# Nanobody variants against a PH domain-containing protein

Target, a PH domain-containing protein: MERLLSHSITPTDKPEWLLKLQRAINQGYSLRGIENSEKGWRELKDFVDWFIYKLYDRRDIMVRSRITSCLMVEDGQTQLLIKRNGKLIQTYYISK

Starting nanobody, numbered sequentially rather than by an antibody scheme: QVQLVESGGGMVQPGGSLRLSCAASGFTFDHFADSWVRRAPGKGPEWVSTIMERIAFIDYADSVKGRFTISRDNAKNTLYLQMNSLKPEDTALYYCAKQRMSQPTEYQYWGQGTQVTVSS

Co-folded model of the target and the binder:
Amino acid sequence: MERLLSHSITPTDKPEWLLKLQRAINQGYSLRGIENSEKGWRELKDFVDWFIYKLYDRRDIMVRSRITSCLMVEDGQTQLLIKRNGKLIQTYYISK
Amino acid sequence: QVQLVESGGGMVQPGGSLRLSCAASGFTFDHFADSWVRRAPGKGPEWVSTIMERIAFIDYADSVKGRFTISRDNAKNTLYLQMNSLKPEDTALYYCAKQRMSQPTEYQYWGQGTQVTVSS
């Protein structure tokens, strides 16, 4: 299992819900890492999508903010992207 | 042919404990989030706790942290909720629910619920 790292596009304005998401990912993956495969990345995306849904249900995210995730493969590397209203705010990746 | 059956509810005094069980059948596959959700009289559903054992994830609503413990017995395909230091505001119909991780917008499977009543 390889280590999952993160990069924030807006580090000075991180909303509390994004910090909650980061803590949740760290809980699930900090010790066990992530399998760098289609299955491993799908499992991470499914977890993130579930957690975002829970954040809406708990009203940690305003209903008019659209938070989405997607997987991107570029140059043989996969990233999970988090977007707010179509704008990239966070990425998750495995360091080489 | 999936089924979820809750049990273990009842009446208890404030400060007491109960252990809820949810027996699942027809769920032999990965990619589920297992949750407890409760509905108090006159209120909508409130999420209580979730476990995703495949990724070692557990979370609780703030109102129950430190008092409730979620767990699973994979051999029995049974979900548990240990409830300690119960308060009158914990009175509710408690449901177990399963959600496929690929469909995050709603819980797909629900049990019938088990009643928990906390009163002096």

All structures and binding outcomes here are computed predictions, not measurements.

1. Please excuse the basic question, but what does I55E, replacing a CDR2 isoleucine that rests against target Tyr29 and Phe47, do to affinity? It reduces predicted affinity, so the starting design remains the incumbent, the best so far. The variant has no reliable modelled pose, probably because a charged carboxylate is costly to bury beside aromatic rings.

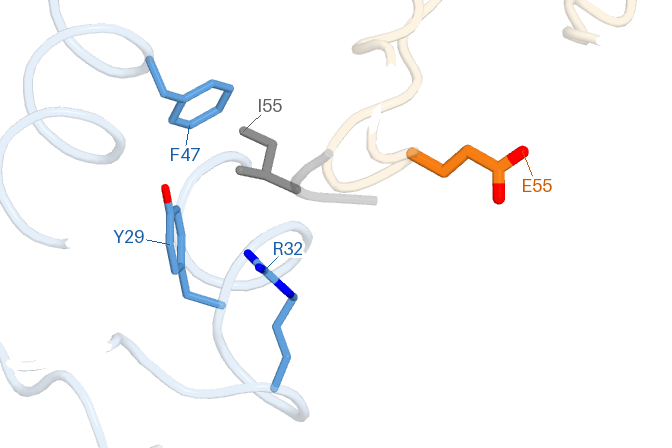
I55E on the earlier pose near target Tyr29, Arg32 and Phe47, with the old side chain gray, the new one orange and target residues blue. Here and below, any dashes link polar atoms that lie close in one sampled model; only those that persist from model to model count as bonds in the text.

2. Binder Asp59, in CDR2, forms salt bridges with target Lys54 and Arg58. Does D59S retain, exceed or fall short of the incumbent's binding? It is predicted to fall short and is dropped. Its placement is uncertain, and neutral serine presumably cannot replace an acid's attraction to these basic residues.

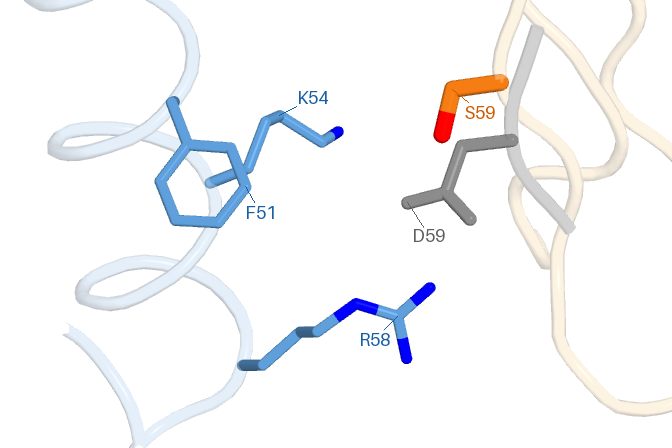
D59S beside target Phe51, Lys54 and Arg58.

3. Does A33G, at a CDR1 alanine that only grazes target Trp50, represent an improvement in binding? No, it is a predicted regression, and alanine stays. No dependable complex emerges. So light a contact hardly explains this, though glycine may make the loop too flexible.

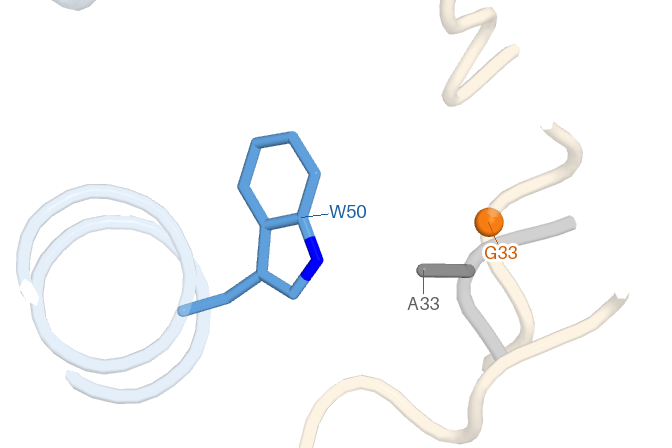
A33G beside target Trp50.

4. In the binder's CDR2, Glu53 has no lasting contact with the target, while Ile55 touches target Tyr29 and Phe47. What happens when the binder carries E53D and I55Y? Predicted binding improves, and this variant becomes the incumbent. The pose shifts: binder Tyr55 lies against target Leu44 and Phe47 and hydrogen-bonds to the Leu44 backbone, while Asp53 still lacks a steady partner. Binder Arg54 gains a hydrogen bond to the backbone of target Gly33, though some packing elsewhere is lost. The aromatic ring plausibly helps, but neither replacement is tested alone.

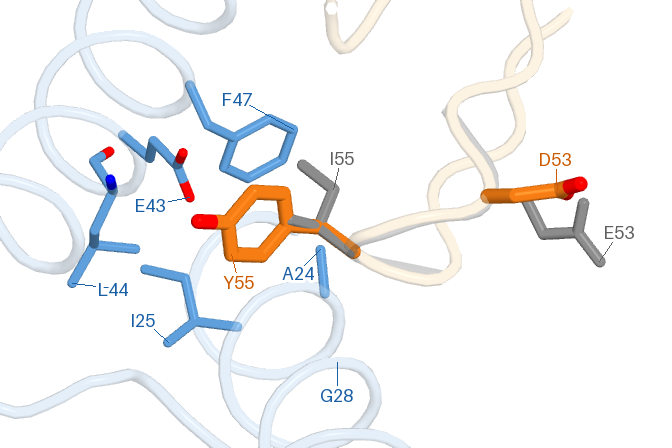
I55Y and E53D, with the old binder laid onto the new pose, near target Ala24, Ile25, Gly28, Glu43, Leu44 and Phe47.

5. Does Y55W, replacing the tyrosine that meets target Leu44 and Phe47, enhance binding? Yes, it enhances predicted binding and is carried forward. Binder Trp55 gives up the backbone hydrogen bond but keeps both neighbours and also reaches target Ile25 and Ile34. Binder Asp53 gains a salt bridge to target Arg32. Filling this hydrophobic pocket with a larger ring seems to be worth more than the lost bond.

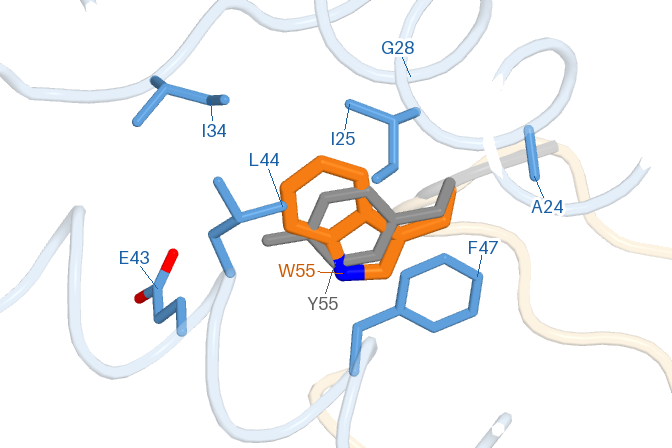
Y55W among target Ile25, Ile34, Leu44 and Phe47.

6. Binder Asp59 now pairs with target Lys20 and Arg58. What does D59P do to affinity? It sharply reduces predicted affinity, and the incumbent stands. The variant cannot be placed with confidence. Proline removes the negative charge and may also distort the backbone.

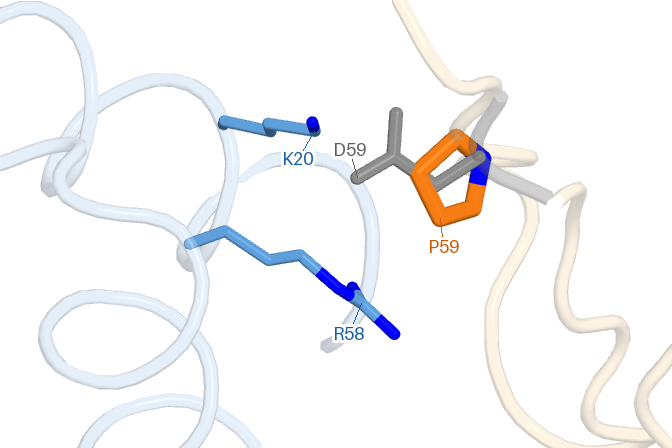
D59P on the earlier pose, beside target Lys20 and Arg58.

7. Binder Arg54, in CDR2, lies along target Arg32, hydrogen-bonds to the Gly33 backbone and forms a salt bridge with Glu43, while binder Asp59 pairs with target Lys20 and Arg58. Does R54E with D59P retain, exceed or fall short of the incumbent's binding? It is predicted to fall far short, and neither is kept. No trustworthy pose results. The new glutamate might repel target Glu43, but D59P is so damaging alone that the effect of R54E cannot be separated.

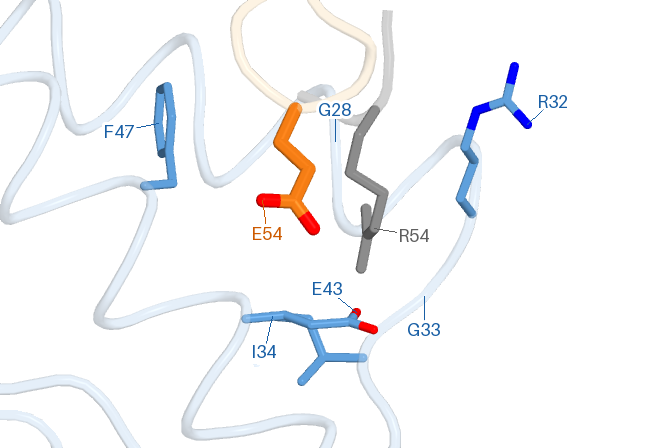
R54E on the earlier pose, near target Arg32, Gly33 and Glu43.

8. In CDR3, binder Met101 touches target Asp46, Phe47 and Trp50, and binder Thr105 touches target Tyr53. Do M101W and T105N together represent an improvement? No, computed binding regresses, and both are dropped. Binder Asn105 still meets target Tyr53, but Trp101 sits against target Glu43 and Asp46, away from the aromatic rings. Losing that nonpolar packing is a plausible cause, although either replacement could contribute.

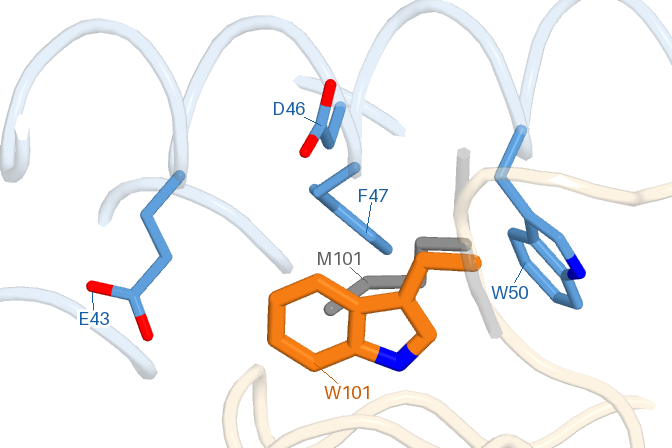
M101W near target Glu43, Asp46, Phe47 and Trp50.

9. What happens when the binder carries D53R, replacing the aspartate that pairs with target Arg32? Binding is expected to stay about level, so the incumbent is kept. Binder Arg53 merely brushes target Leu31. The salt bridge apparently adds little, as is common for charge pairs exposed to water.

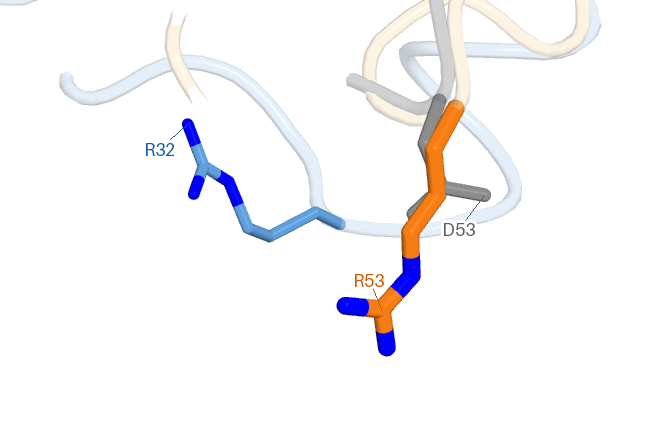
D53R beside target Arg32.

10. Does Q99Y, at a CDR3 glutamine that hydrogen-bonds to target Trp50, enhance binding? No, it greatly reduces predicted binding, and glutamine stays. There is no reliable pose to inspect, but a bulky, rigid ring may not fit where the slender amide makes its bond.

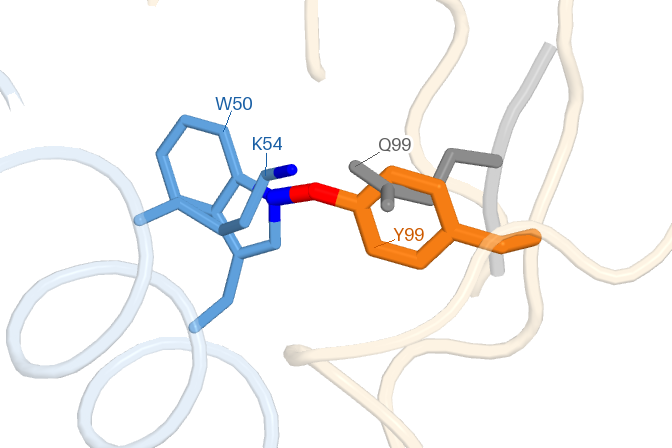
Q99Y near target Trp50 and Lys54.

11. Binder Phe57, in CDR2, nestles against target Lys20, Phe47, Trp50 and Phe51, and binder Thr105 against target Tyr53. What do F57I and T105S do to affinity? They leave predicted affinity about the same and are not adopted. Binder Ile57 keeps the aromatic neighbours and Ser105 still touches target Tyr53, although a few contacts lapse, including the salt bridge from binder Asp53. A branched hydrophobic side chain seems sufficient at position 57, at least in this pairing.

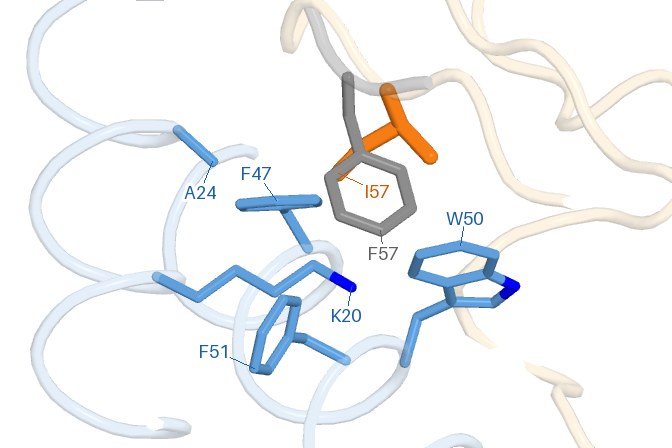
F57I among target Lys20, Ala24, Phe47, Trp50 and Phe51.

12. Does R54Q, replacing the arginine that engages target Arg32, Gly33 and Glu43, retain, exceed or fall short of the incumbent's binding? It falls far short in the prediction and is discarded. The modelled binder finds no convincing position. Glutamine can donate hydrogen bonds, so the loss suggests that arginine's charge or reach matters.

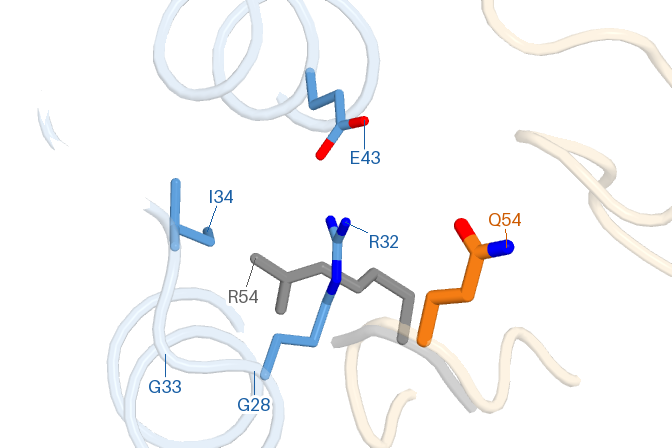
R54Q near target Arg32, Gly33 and Glu43.

13. Does R54H, at that same partner of target Arg32, Gly33 and Glu43, represent an improvement? No, it is a large predicted regression, and arginine stays. Binder His54 makes a backbone hydrogen bond to target Arg32 but loses the links to Gly33 and Glu43. New contacts from binder Ala56 to target Gln27 and Leu31 do not compensate. Short and mostly neutral, histidine probably shares glutamine's limitations.

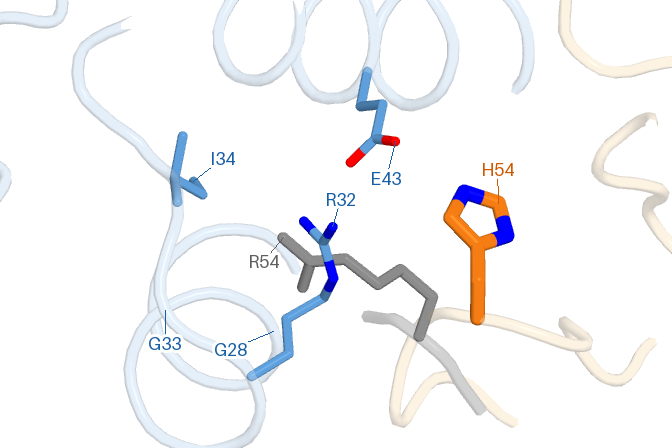
R54H near target Arg32, Gly33 and Glu43.

14. What happens when the binder carries W55M, replacing the ring lodged among target Ile25, Ile34, Leu44 and Phe47? Predicted binding deteriorates badly, and tryptophan is kept. No well-defined complex appears. Methionine is hydrophobic but thin and flexible, which suggests that the pocket favors a broad, rigid surface.

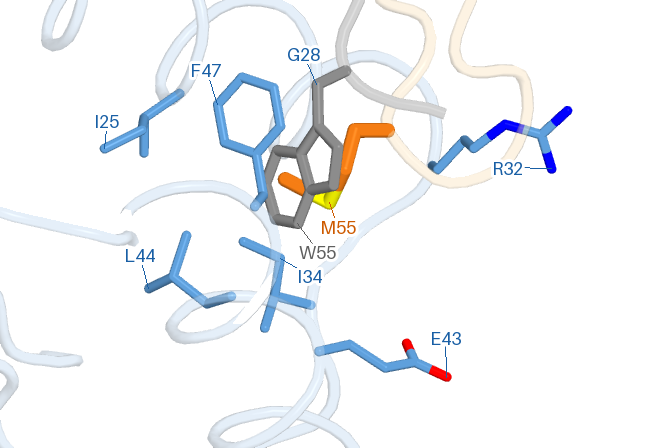
W55M among target Ile25, Ile34, Leu44 and Phe47.

15. Binder Pro104, in CDR3, leans on target Trp50 and Tyr53 and makes a backbone hydrogen bond to target Lys54. What does P104Q do to affinity? It reduces computed affinity and is dropped. Binder Gln104 touches target Asp49 instead, and contacts gained elsewhere do not make up the difference. Proline probably both shapes the loop and offers the aromatic rings a nonpolar face.

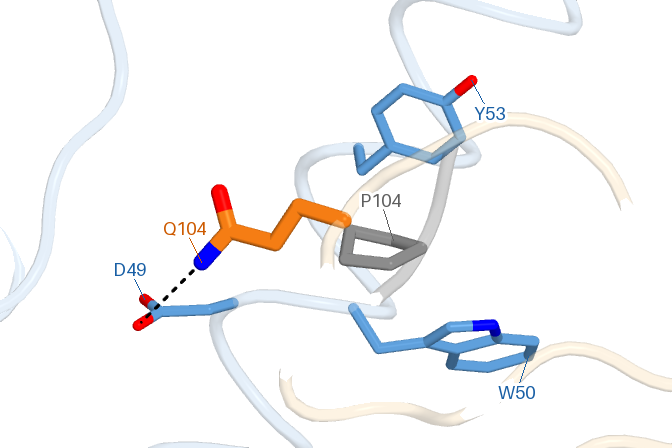
P104Q near target Asp49, Trp50 and Tyr53.

16. Does M52V, at a CDR2 methionine touching target Phe47 and Trp50, retain, exceed or fall short of the incumbent's binding? It is predicted to exceed it and becomes the incumbent. Binder Val52 touches the same rings, so its own contacts do not explain the gain. Elsewhere, binder His31 meets target Glu43 and binder Ala56 makes a backbone hydrogen bond to target Gln27, while a few other contacts fade. Compact valine may let the loops settle more favorably.

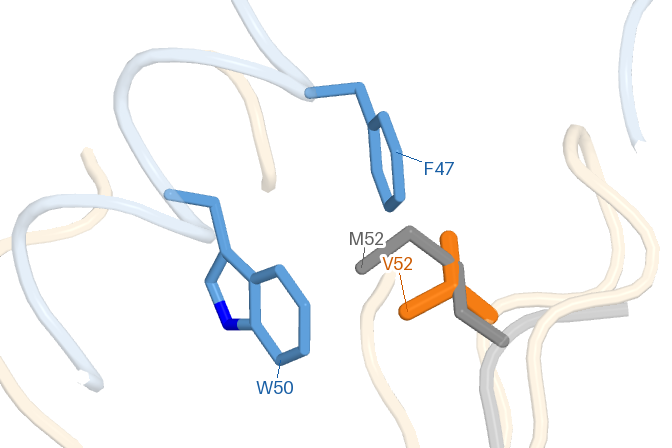
M52V beside target Phe47 and Trp50.

The best design overall carries M52V, E53D and I55W. Its predicted binding is far better than that of the start, and its interface is modelled with confidence.

Final sequence: QVQLVESGGGMVQPGGSLRLSCAASGFTFDHFADSWVRRAPGKGPEWVSTIVDRWAFIDYADSVKGRFTISRDNAKNTLYLQMNSLKPEDTALYYCAKQRMSQPTEYQYWGQGTQVTVSS

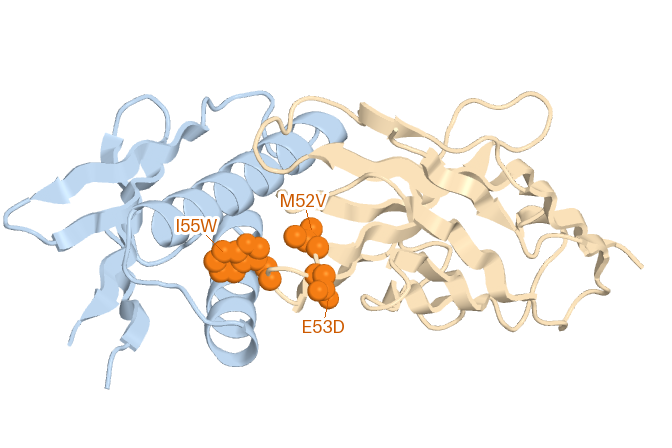
The final complex, with the target pale blue, the binder pale orange and the side chains that differ from the start as orange spheres.

What does this target want from a binder? The predictions favor nonpolar cover for the helical surface around target Phe47 and Trp50, supplied largely by CDR2. Binder position 55 does best with tryptophan, reaching target Ile34 and Leu44, and position 52 with compact valine. Position 57 appears to accept phenylalanine or isoleucine. Binder Ala33, Met101 and Pro104 complete the packing around target Trp50, and binder Gln99 hydrogen-bonds to it.

Around that core, the predictions favor complementary charges: binder Arg54 facing target Glu43, and binder Asp59 facing target Lys20 and Arg58. Binder position 53 tolerates either charge, so a modelled salt bridge is not always an important one. In the binder, the predictions argue against an acid or a thin, flexible chain at 55, shorter neutral residues at 54, loss of the acid at 59, a bulky ring at 99, glycine at 33 and glutamine at 104. Tryptophan at 101 is also suspect, though it is tested only alongside another replacement.